# A nanobody against the HicB family antitoxin of Mesorhizobium

The target is the HicB family antitoxin of a type II toxin-antitoxin system from Mesorhizobium.

Target sequence: MAAERGSLICHGFRTAIDEEGMRATRYVPLINGHTGSWRVWFPDVPSFVAVGPTAADALRDAFGAVADRLDYCEAEDLPAPDPRTIDELLDDPEVKVHLSVGAKLVEM

Starting nanobody, numbered sequentially along the chain: QVQLQESGGGLVQAGGSLRLSCAASGSTGRINYMGWYRQAPGKQRELVAHSDDDGGTYYADSVKGRFTISRDNAKNTVYLQMNSLKPEDTAVYYCNAEIAETPTISIRYWGQGTQVTVSS

In silico complex, binder last:
């Protein structure tokens, strides 16, 4: 079943992240969850998942973790993960599976 | 060091059954999310089934009704029961787990994969 683009993307979370997390907003996350149990992860930084009681908490912690990863990459002279756009992620088969079961891409 | 070890793959005739296991070792963290993926030769890896710690499950349409994911938290092990197997199910099956490192961050781990071959 194909879903409309607007139903696959959510907005309005920019105030959920702090200055540290703002350095990571070029990475587009997936979010899924319900009251009390939210998960946020990044298709392009796939090593971890942030969890929290609210969407805002999980997003804050997720972007903070990516920012920490970027600091690590810089300190170790390693390349940062290559971010993809929302349109590119909408075409990724693995992302599509998550979208089909209720996850959404988050546009900051 | 956390490691995931798949087992239970092998050769089976069409219509048969196999039970895959994925055991986590070297970890004291809770497994919050578990998934089974597969990759057939020349194809992209696909998600087959997953289970979250709230009891939610997902199955790909191609396996729904035939495959069942389950977990045994006491053994840090998750299972994929595969019934009514078809030649199209032939693939390397990979276990993926998200294991808590802190209260708010879980780390994703992958197994080495186990071959499942279904002959007609």
């Amino acid at each position: 079943m194909a879903a409309e683009r607007g139903s696959l993307i959510c907005h309005g979370f920019r105030t959920a992240i702090d200055e540290e997390g703002m350095r990571a907003t070029r990475y587009v996350p997936l979010i899924n969850g319900h009251t009390g149990s939210w998960r946020v992860w990044f298709p392009d930084v796939p090593s971890f998942v942030a969890v929290g009681p609210t969407a805002a908490d999980a997003l804050r912690d997720a972007f903070g973790a990516v920012a920490d990863r970027l600091d690590y990459c810089e300190a170790e002279d390693l390349p940062a993960p290559d971010p993809r756009t929302i349109d590119e992620l909408l075409d990724d088969p693995e992302v599509k599976v998550h979208l089909s079961v209720g996850a959404k891409l988050v546009e900051m | 060091q956390v490691q995931l070890q798949e087992s239970g793959g092998g050769l089976v005739q069409a219509g048969g059954s196999l039970r895959l296991s994925c055991a986590a070792s070297g970890s004291t963290g809770r497994i919050n999310y578990m998934g089974w993926y597969r990759q057939a030769p020349g194809k992209q890896r696909e998600l087959v089934a997953h289970s979250d710690d709230d009891g939610g499950t997902y199955y790909a349409d191609s396996v729904k009704g035939r495959f069942t994911i389950s977990r045994d938290n006491a053994k840090n092990t998750v299972y994929l029961q595969m019934n009514s197997l078809k030649p199209e199910d032939t693939a390397v099956y990979y276990c993926n787990a998200e294991i808590a490192e802190t209260p708010t961050i879980s780390i994703r781990y992958w197994g080495q994969g186990t071959q499942v071959t279904v002959s007609s």

All structures and binding outcomes described here are computed predictions, not measurements.

## CDR3 and the target strand

The first step, Ser106Tyr in the binder's CDR3, is computed to be favorable. Both residues form a backbone hydrogen bond with Val49 in a target strand, but tyrosine also rests against target Val51. Elsewhere, binder Thr104 gains a hydrogen bond to target Asp61, and binder Asp54 loses one to target His34. Covering the nonpolar valine with a ring plausibly explains the gain. This design becomes the parent, the best so far and the basis for further edits.

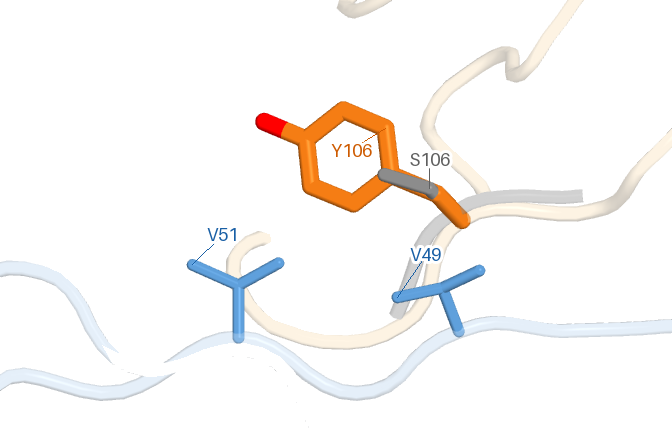
Ser106Tyr with target Val49 and Val51, showing the old side chain in gray, the new one in orange and target residues in blue. Here and below, any dashes link polar atoms that lie close in one sampled model; only those that persist from model to model count as bonds in the text.

Thr104Ser, in the same loop, leaves the ranking about level and is not kept. Serine preserves the backbone hydrogen bond with target Val51 and the hydrogen bond to target Asp61. Threonine's methyl group therefore seems dispensable when the hydroxyl remains.

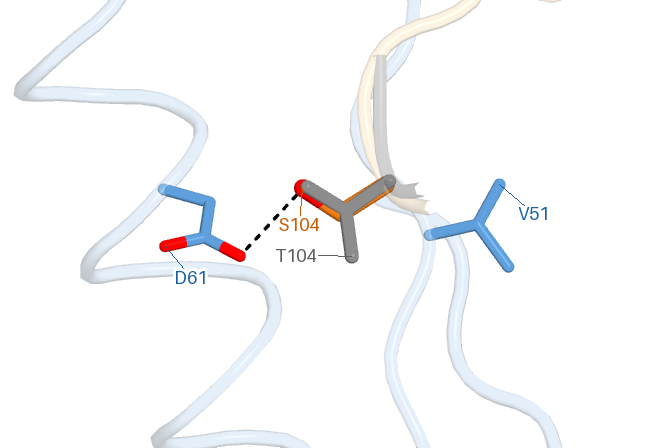
Thr104Ser with target Val51 and Asp61.

With Ile107Tyr in CDR3, the modelled interface deteriorates. Isoleucine only grazes target Ser47 and Phe48, whereas tyrosine lies against both. However, binder Gln44 loses its contact with target Pro93, and binder Arg108 its contact with target Phe48. The ring may gain its place at the expense of the surrounding fit.

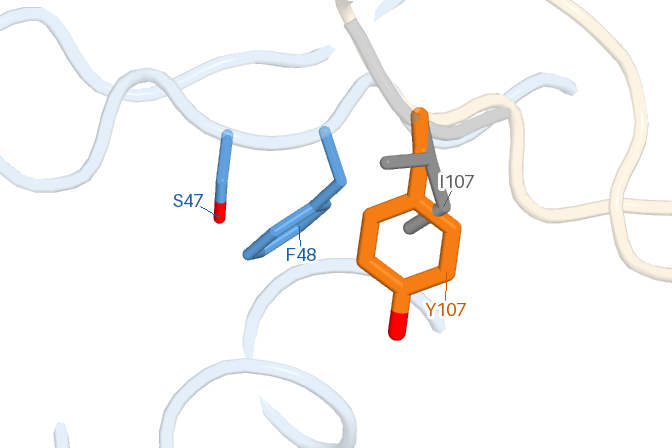
Ile107Tyr beside target Ser47 and Phe48.

Ile105Thr, also in CDR3, ranks far lower than the parent. Isoleucine nestles against target Phe48, Ala50 and Asp61. The threonine variant cannot be placed reliably on the target, so its contacts are unknown. A smaller, more polar side chain is probably a poor partner for the nonpolar phenylalanine and alanine.

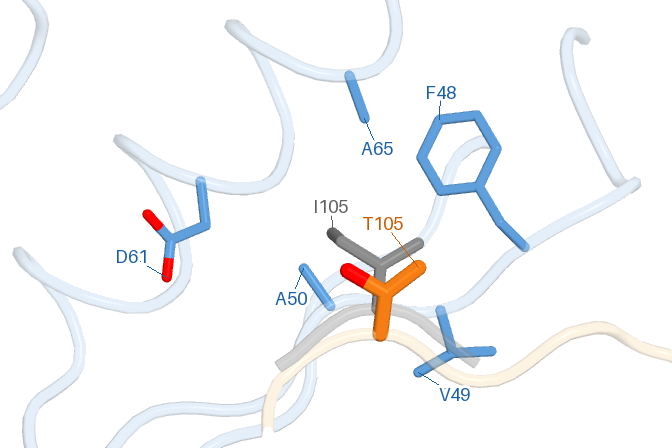
Ile105Thr among target Phe48, Val49, Ala50, Asp61 and Ala65.

Ile107Ser is predicted to destabilize the complex. Serine, like isoleucine, makes only glancing contact with target Ser47 and Phe48, so the contacts do not explain the loss. Since both a larger and a smaller replacement fare worse, isoleucine may help support the shape of CDR3.

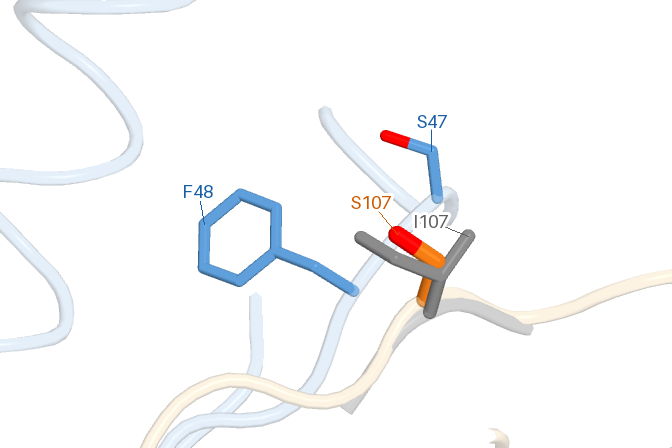
Ile107Ser beside target Ser47 and Phe48.

The next step, Tyr106Ala, is computed to be unfavorable. Alanine keeps the backbone bond with target Val49 but no longer covers target Val51, and the hydrogen bond from binder Thr104 to target Asp61 disappears. Binder Tyr58 gains contact with target Val97, evidently without compensating. The lost contacts are those that arrived with tyrosine, supporting the value of a large side chain here.

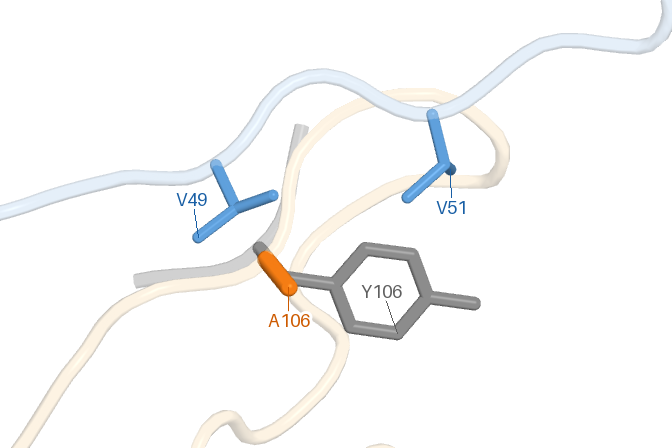
Tyr106Ala with target Val49 and Val51.

## Around target Arg39 and Val51

In CDR1, Asn32Leu ranks about the same as the parent and is set aside. Asparagine brushes target Arg39, and leucine brushes both Arg39 and Val51. Binder Tyr37 gains a hydrogen bond and packing with target Glu94, and binder Tyr58 meets target Val97, but these additions bring no evident advantage.

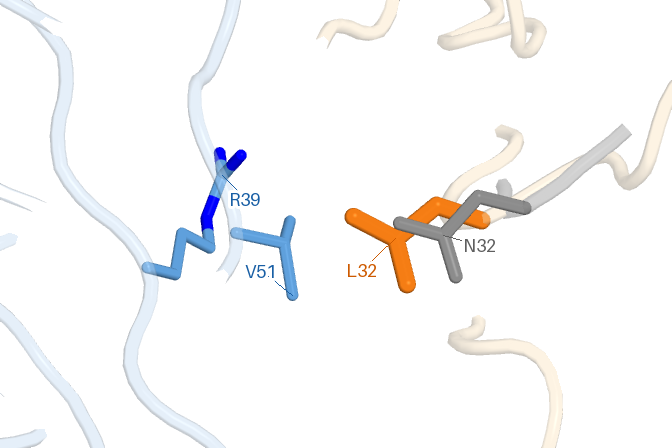
Asn32Leu near target Arg39 and Val51.

The modelled interface deteriorates with Glu98Val in CDR3. Glutamate forms a salt bridge with target Arg39 while lying against target Val49, and valine retains only the latter contact. Binder Thr104 also loses its bond to target Asp61, and binder Ile105 and Arg108 lose their packing against target Phe48. The charge pair may help seat the whole loop.

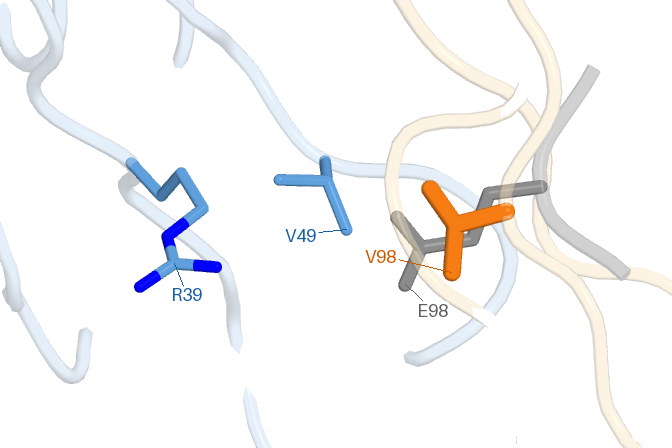
Glu98Val with target Arg39 and Val49.

Tyr106Phe is computed to be neutral, and the parent keeps tyrosine. Phenylalanine makes the same backbone bond with target Val49 and the same contact with target Val51. Read alongside serine and alanine, this suggests that the ring supplies the benefit and its hydroxyl adds little.

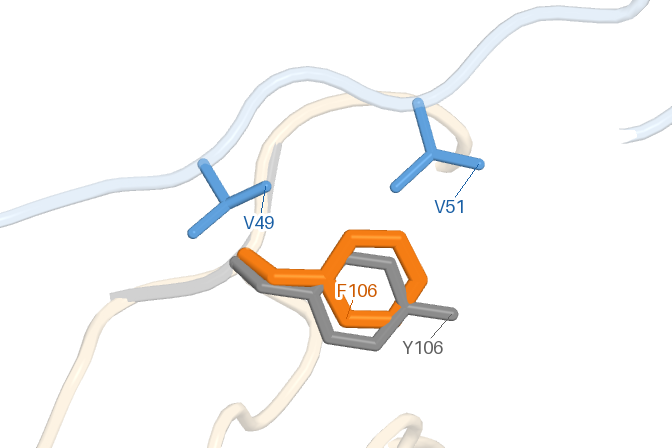
Tyr106Phe with target Val49 and Val51.

With Tyr33Gln in CDR1, the design ranks higher and becomes the parent. Tyr33 lies against target Arg39 in the starting design, but has no persistent target contact by this step. Glutamine only skims that arginine. So faint a contact does not readily account for the improvement.

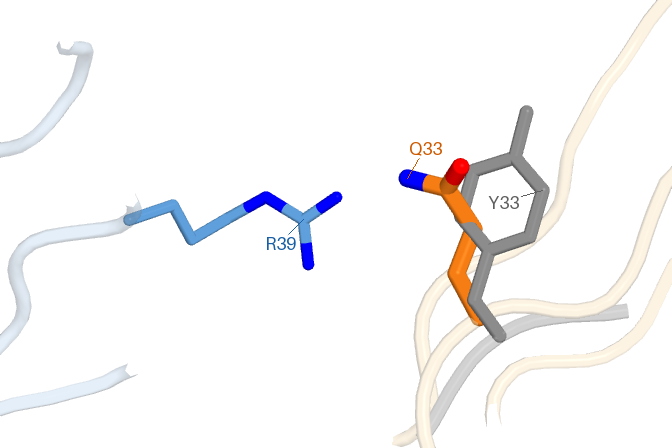
Tyr33Gln near target Arg39.

## Target Ser47, Phe48 and Val101

Ile107Tyr, now made on the parent carrying Gln33, is predicted to destabilize the complex strongly. Isoleucine's light contact with target Ser47 and Phe48 gives way to tyrosine packing against Phe48 alone. The contacts leave the size of the drop unexplained, but tyrosine is disfavored on both parents despite its closer contact.

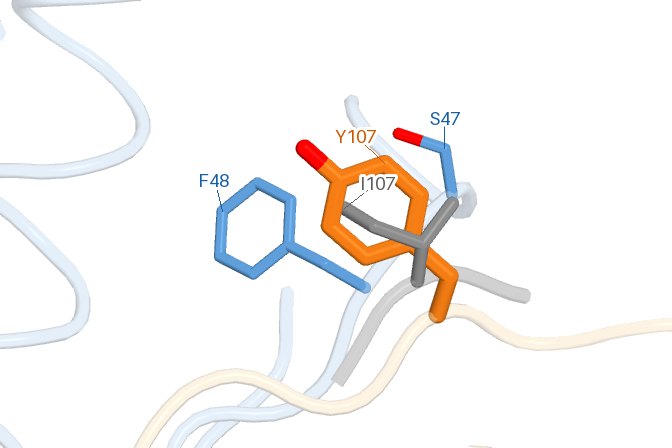
Ile107Tyr on the Gln33 parent, with target Ser47 and Phe48.

At the neighboring CDR3 position, Arg108His ranks lower. Arginine hydrogen-bonds to the backbone of target Pro46, pairs its own backbone with that of Ser47, and stretches across target Ser47, Phe48 and Val49. Histidine keeps the Ser47 and Phe48 interactions but loses those with Pro46 and Val49, while binder Gln44 parts from target Pro93. The shorter side chain probably lacks the necessary reach.

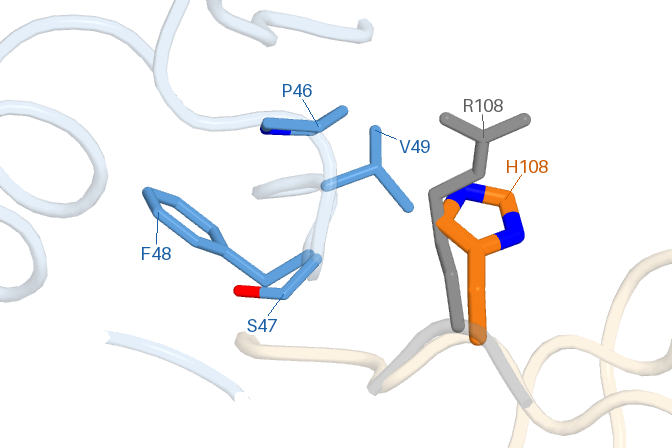
Arg108His with target Pro46, Ser47, Phe48 and Val49.

Asp52Phe, in CDR2, is computed to be unfavorable. Aspartate has no lasting contact with the target, whereas phenylalanine reaches Val101 on a target helix. Meanwhile binder Gln44, Thr104 and Ile105 lose interactions with target Pro93, Asp61 and Phe48, respectively. The added bulk may shift the nanobody enough to disturb the fit of CDR3.

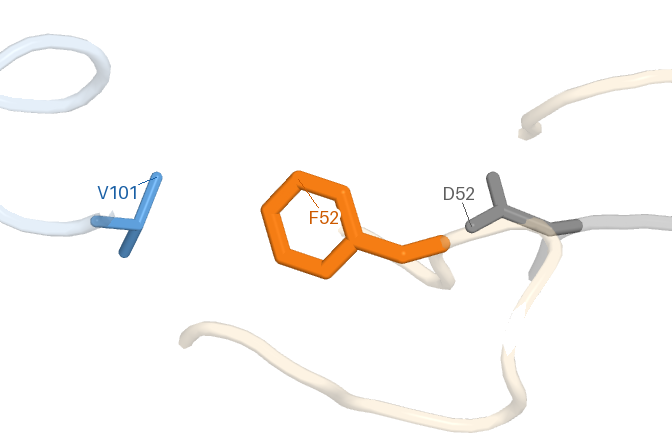
Asp52Phe beside target Val101.

## Polar contacts along CDR3

On making Thr104Ile, the modelled interface deteriorates sharply. The backbone bond with target Val51 survives, but the hydrogen bond to target Asp61 is replaced by simple packing, and binder Ile105 loses contact with that aspartate. Since serine is tolerated here, the likely cause is the exchange of a hydroxyl for a bulkier hydrocarbon beside a carboxylate.

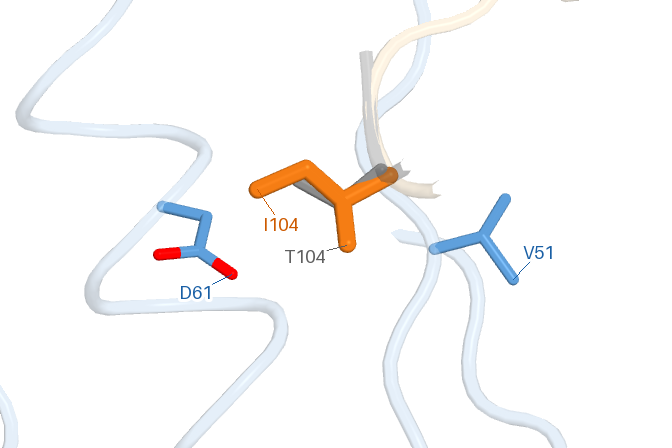
Thr104Ile with target Val51 and Asp61.

Glu98Leu is predicted to destabilize the complex. Like valine, leucine touches target Val49 but cannot form the salt bridge with target Arg39. Binder Asn32 gains a hydrogen bond to that arginine and binder Tyr37 meets target Glu94, yet binder Gln44, Thr104 and Ile105 lose interactions with target Pro93, Asp61 and Phe48, respectively. Both nonpolar replacements point to the importance of the negative charge.

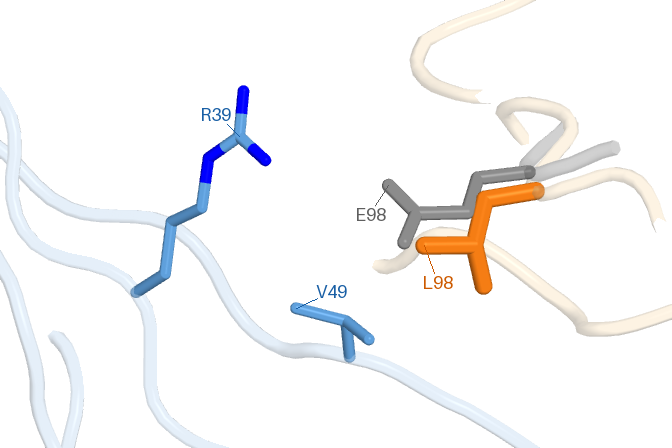
Glu98Leu with target Arg39 and Val49.

The Arg108Pro design ranks lower than the parent. Of arginine's contacts, proline retains only packing against target Phe48, which binder Ile107 now also engages. The hydrogen bonds to target Pro46 and Ser47 are gone. Proline has neither a backbone NH nor a long side chain, so it probably sacrifices strand pairing as well as reach.

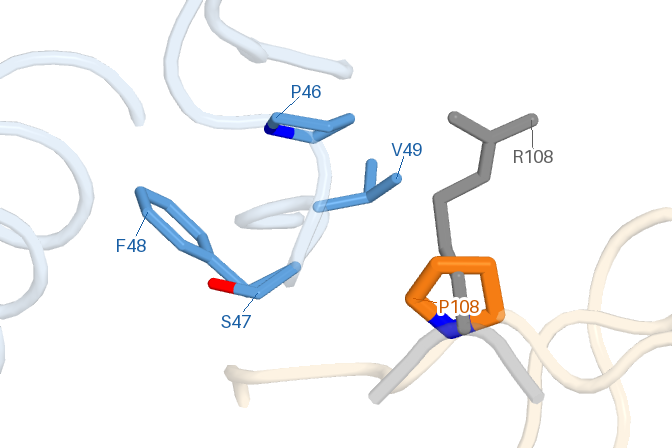
Arg108Pro with target Pro46, Ser47, Phe48 and Val49.

## CDR2 and CDR1

With Tyr59His in CDR2, the modelled interface improves, and the edit passes into the parent. Neither residue makes a sustained contact with the target, so the contacts offer no explanation. An indirect effect on neighboring binder residues is possible.

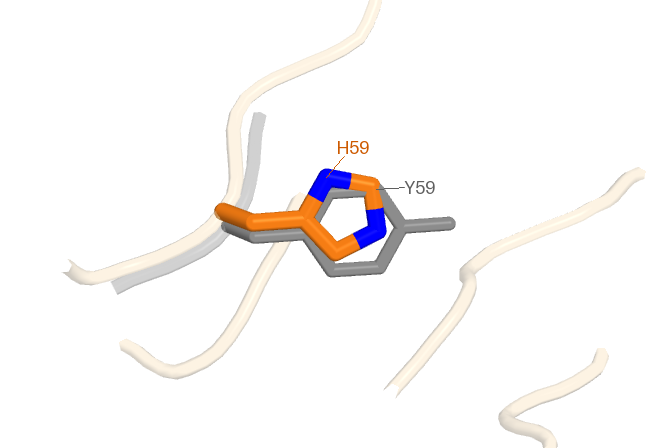
Tyr59His, with no target residue near enough to be drawn.

Asn32Tyr in CDR1 is computed to be unfavorable. Asparagine lightly touches target Arg39 and Val51, while tyrosine presses against Arg39. Given that leucine is tolerated on an earlier parent, the larger ring may fit poorly beside this arginine, although the contacts do not establish a cause.

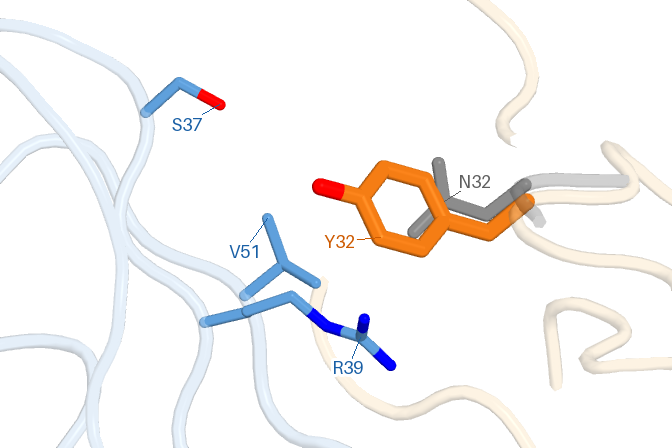
Asn32Tyr near target Ser37, Arg39 and Val51.

## The interface as a whole

The best design carries Tyr33Gln/Tyr59His/Ser106Tyr. It ranks far higher than the starting nanobody, and its interface is predicted with confidence.

Final sequence: QVQLQESGGGLVQAGGSLRLSCAASGSTGRINQMGWYRQAPGKQRELVAHSDDDGGTYHADSVKGRFTISRDNAKNTVYLQMNSLKPEDTAVYYCNAEIAETPTIYIRYWGQGTQVTVSS

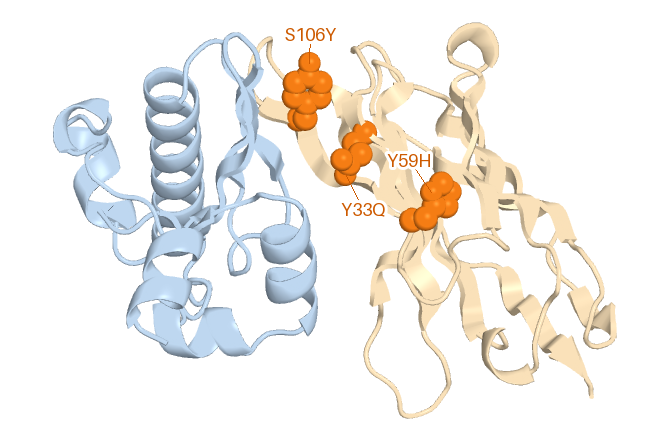
The final complex, with the target in pale blue, the binder in pale orange and side chains that differ from the start as orange spheres.

The predictions favor a CDR3 that runs alongside the target strand, with binder positions 104, 106 and 108 making backbone hydrogen bonds to target Val51, Val49 and Ser47, respectively. Along this stretch, they favor a small hydroxyl side chain at 104 for target Asp61, isoleucine at 105 against target Phe48 and Ala50, and an aromatic ring at 106 over target Val51. Arginine at 108 reaches the backbone of target Pro46, and glutamate at 98 pairs with target Arg39.

A second patch lies on the target's helical surface. There, framework Gln44 meets target Pro93, framework Arg45 forms a salt bridge with target Glu94, and binder Tyr58 covers target Val97 and Val101, although no edit tests these three binder positions. Glutamine at binder position 33, histidine at 59 and isoleucine at 107 are preferred despite little or no direct contact.

The predictions argue most strongly against threonine at binder position 105, isoleucine at 104 and tyrosine at 107. They also disfavor removing the charge at 98, placing small residues at 106 or 107, and shortening 108. New aromatic rings at 32, 52 or 107 add local packing yet rank lower, so an extra contact is best judged by its predicted effect on the whole interface.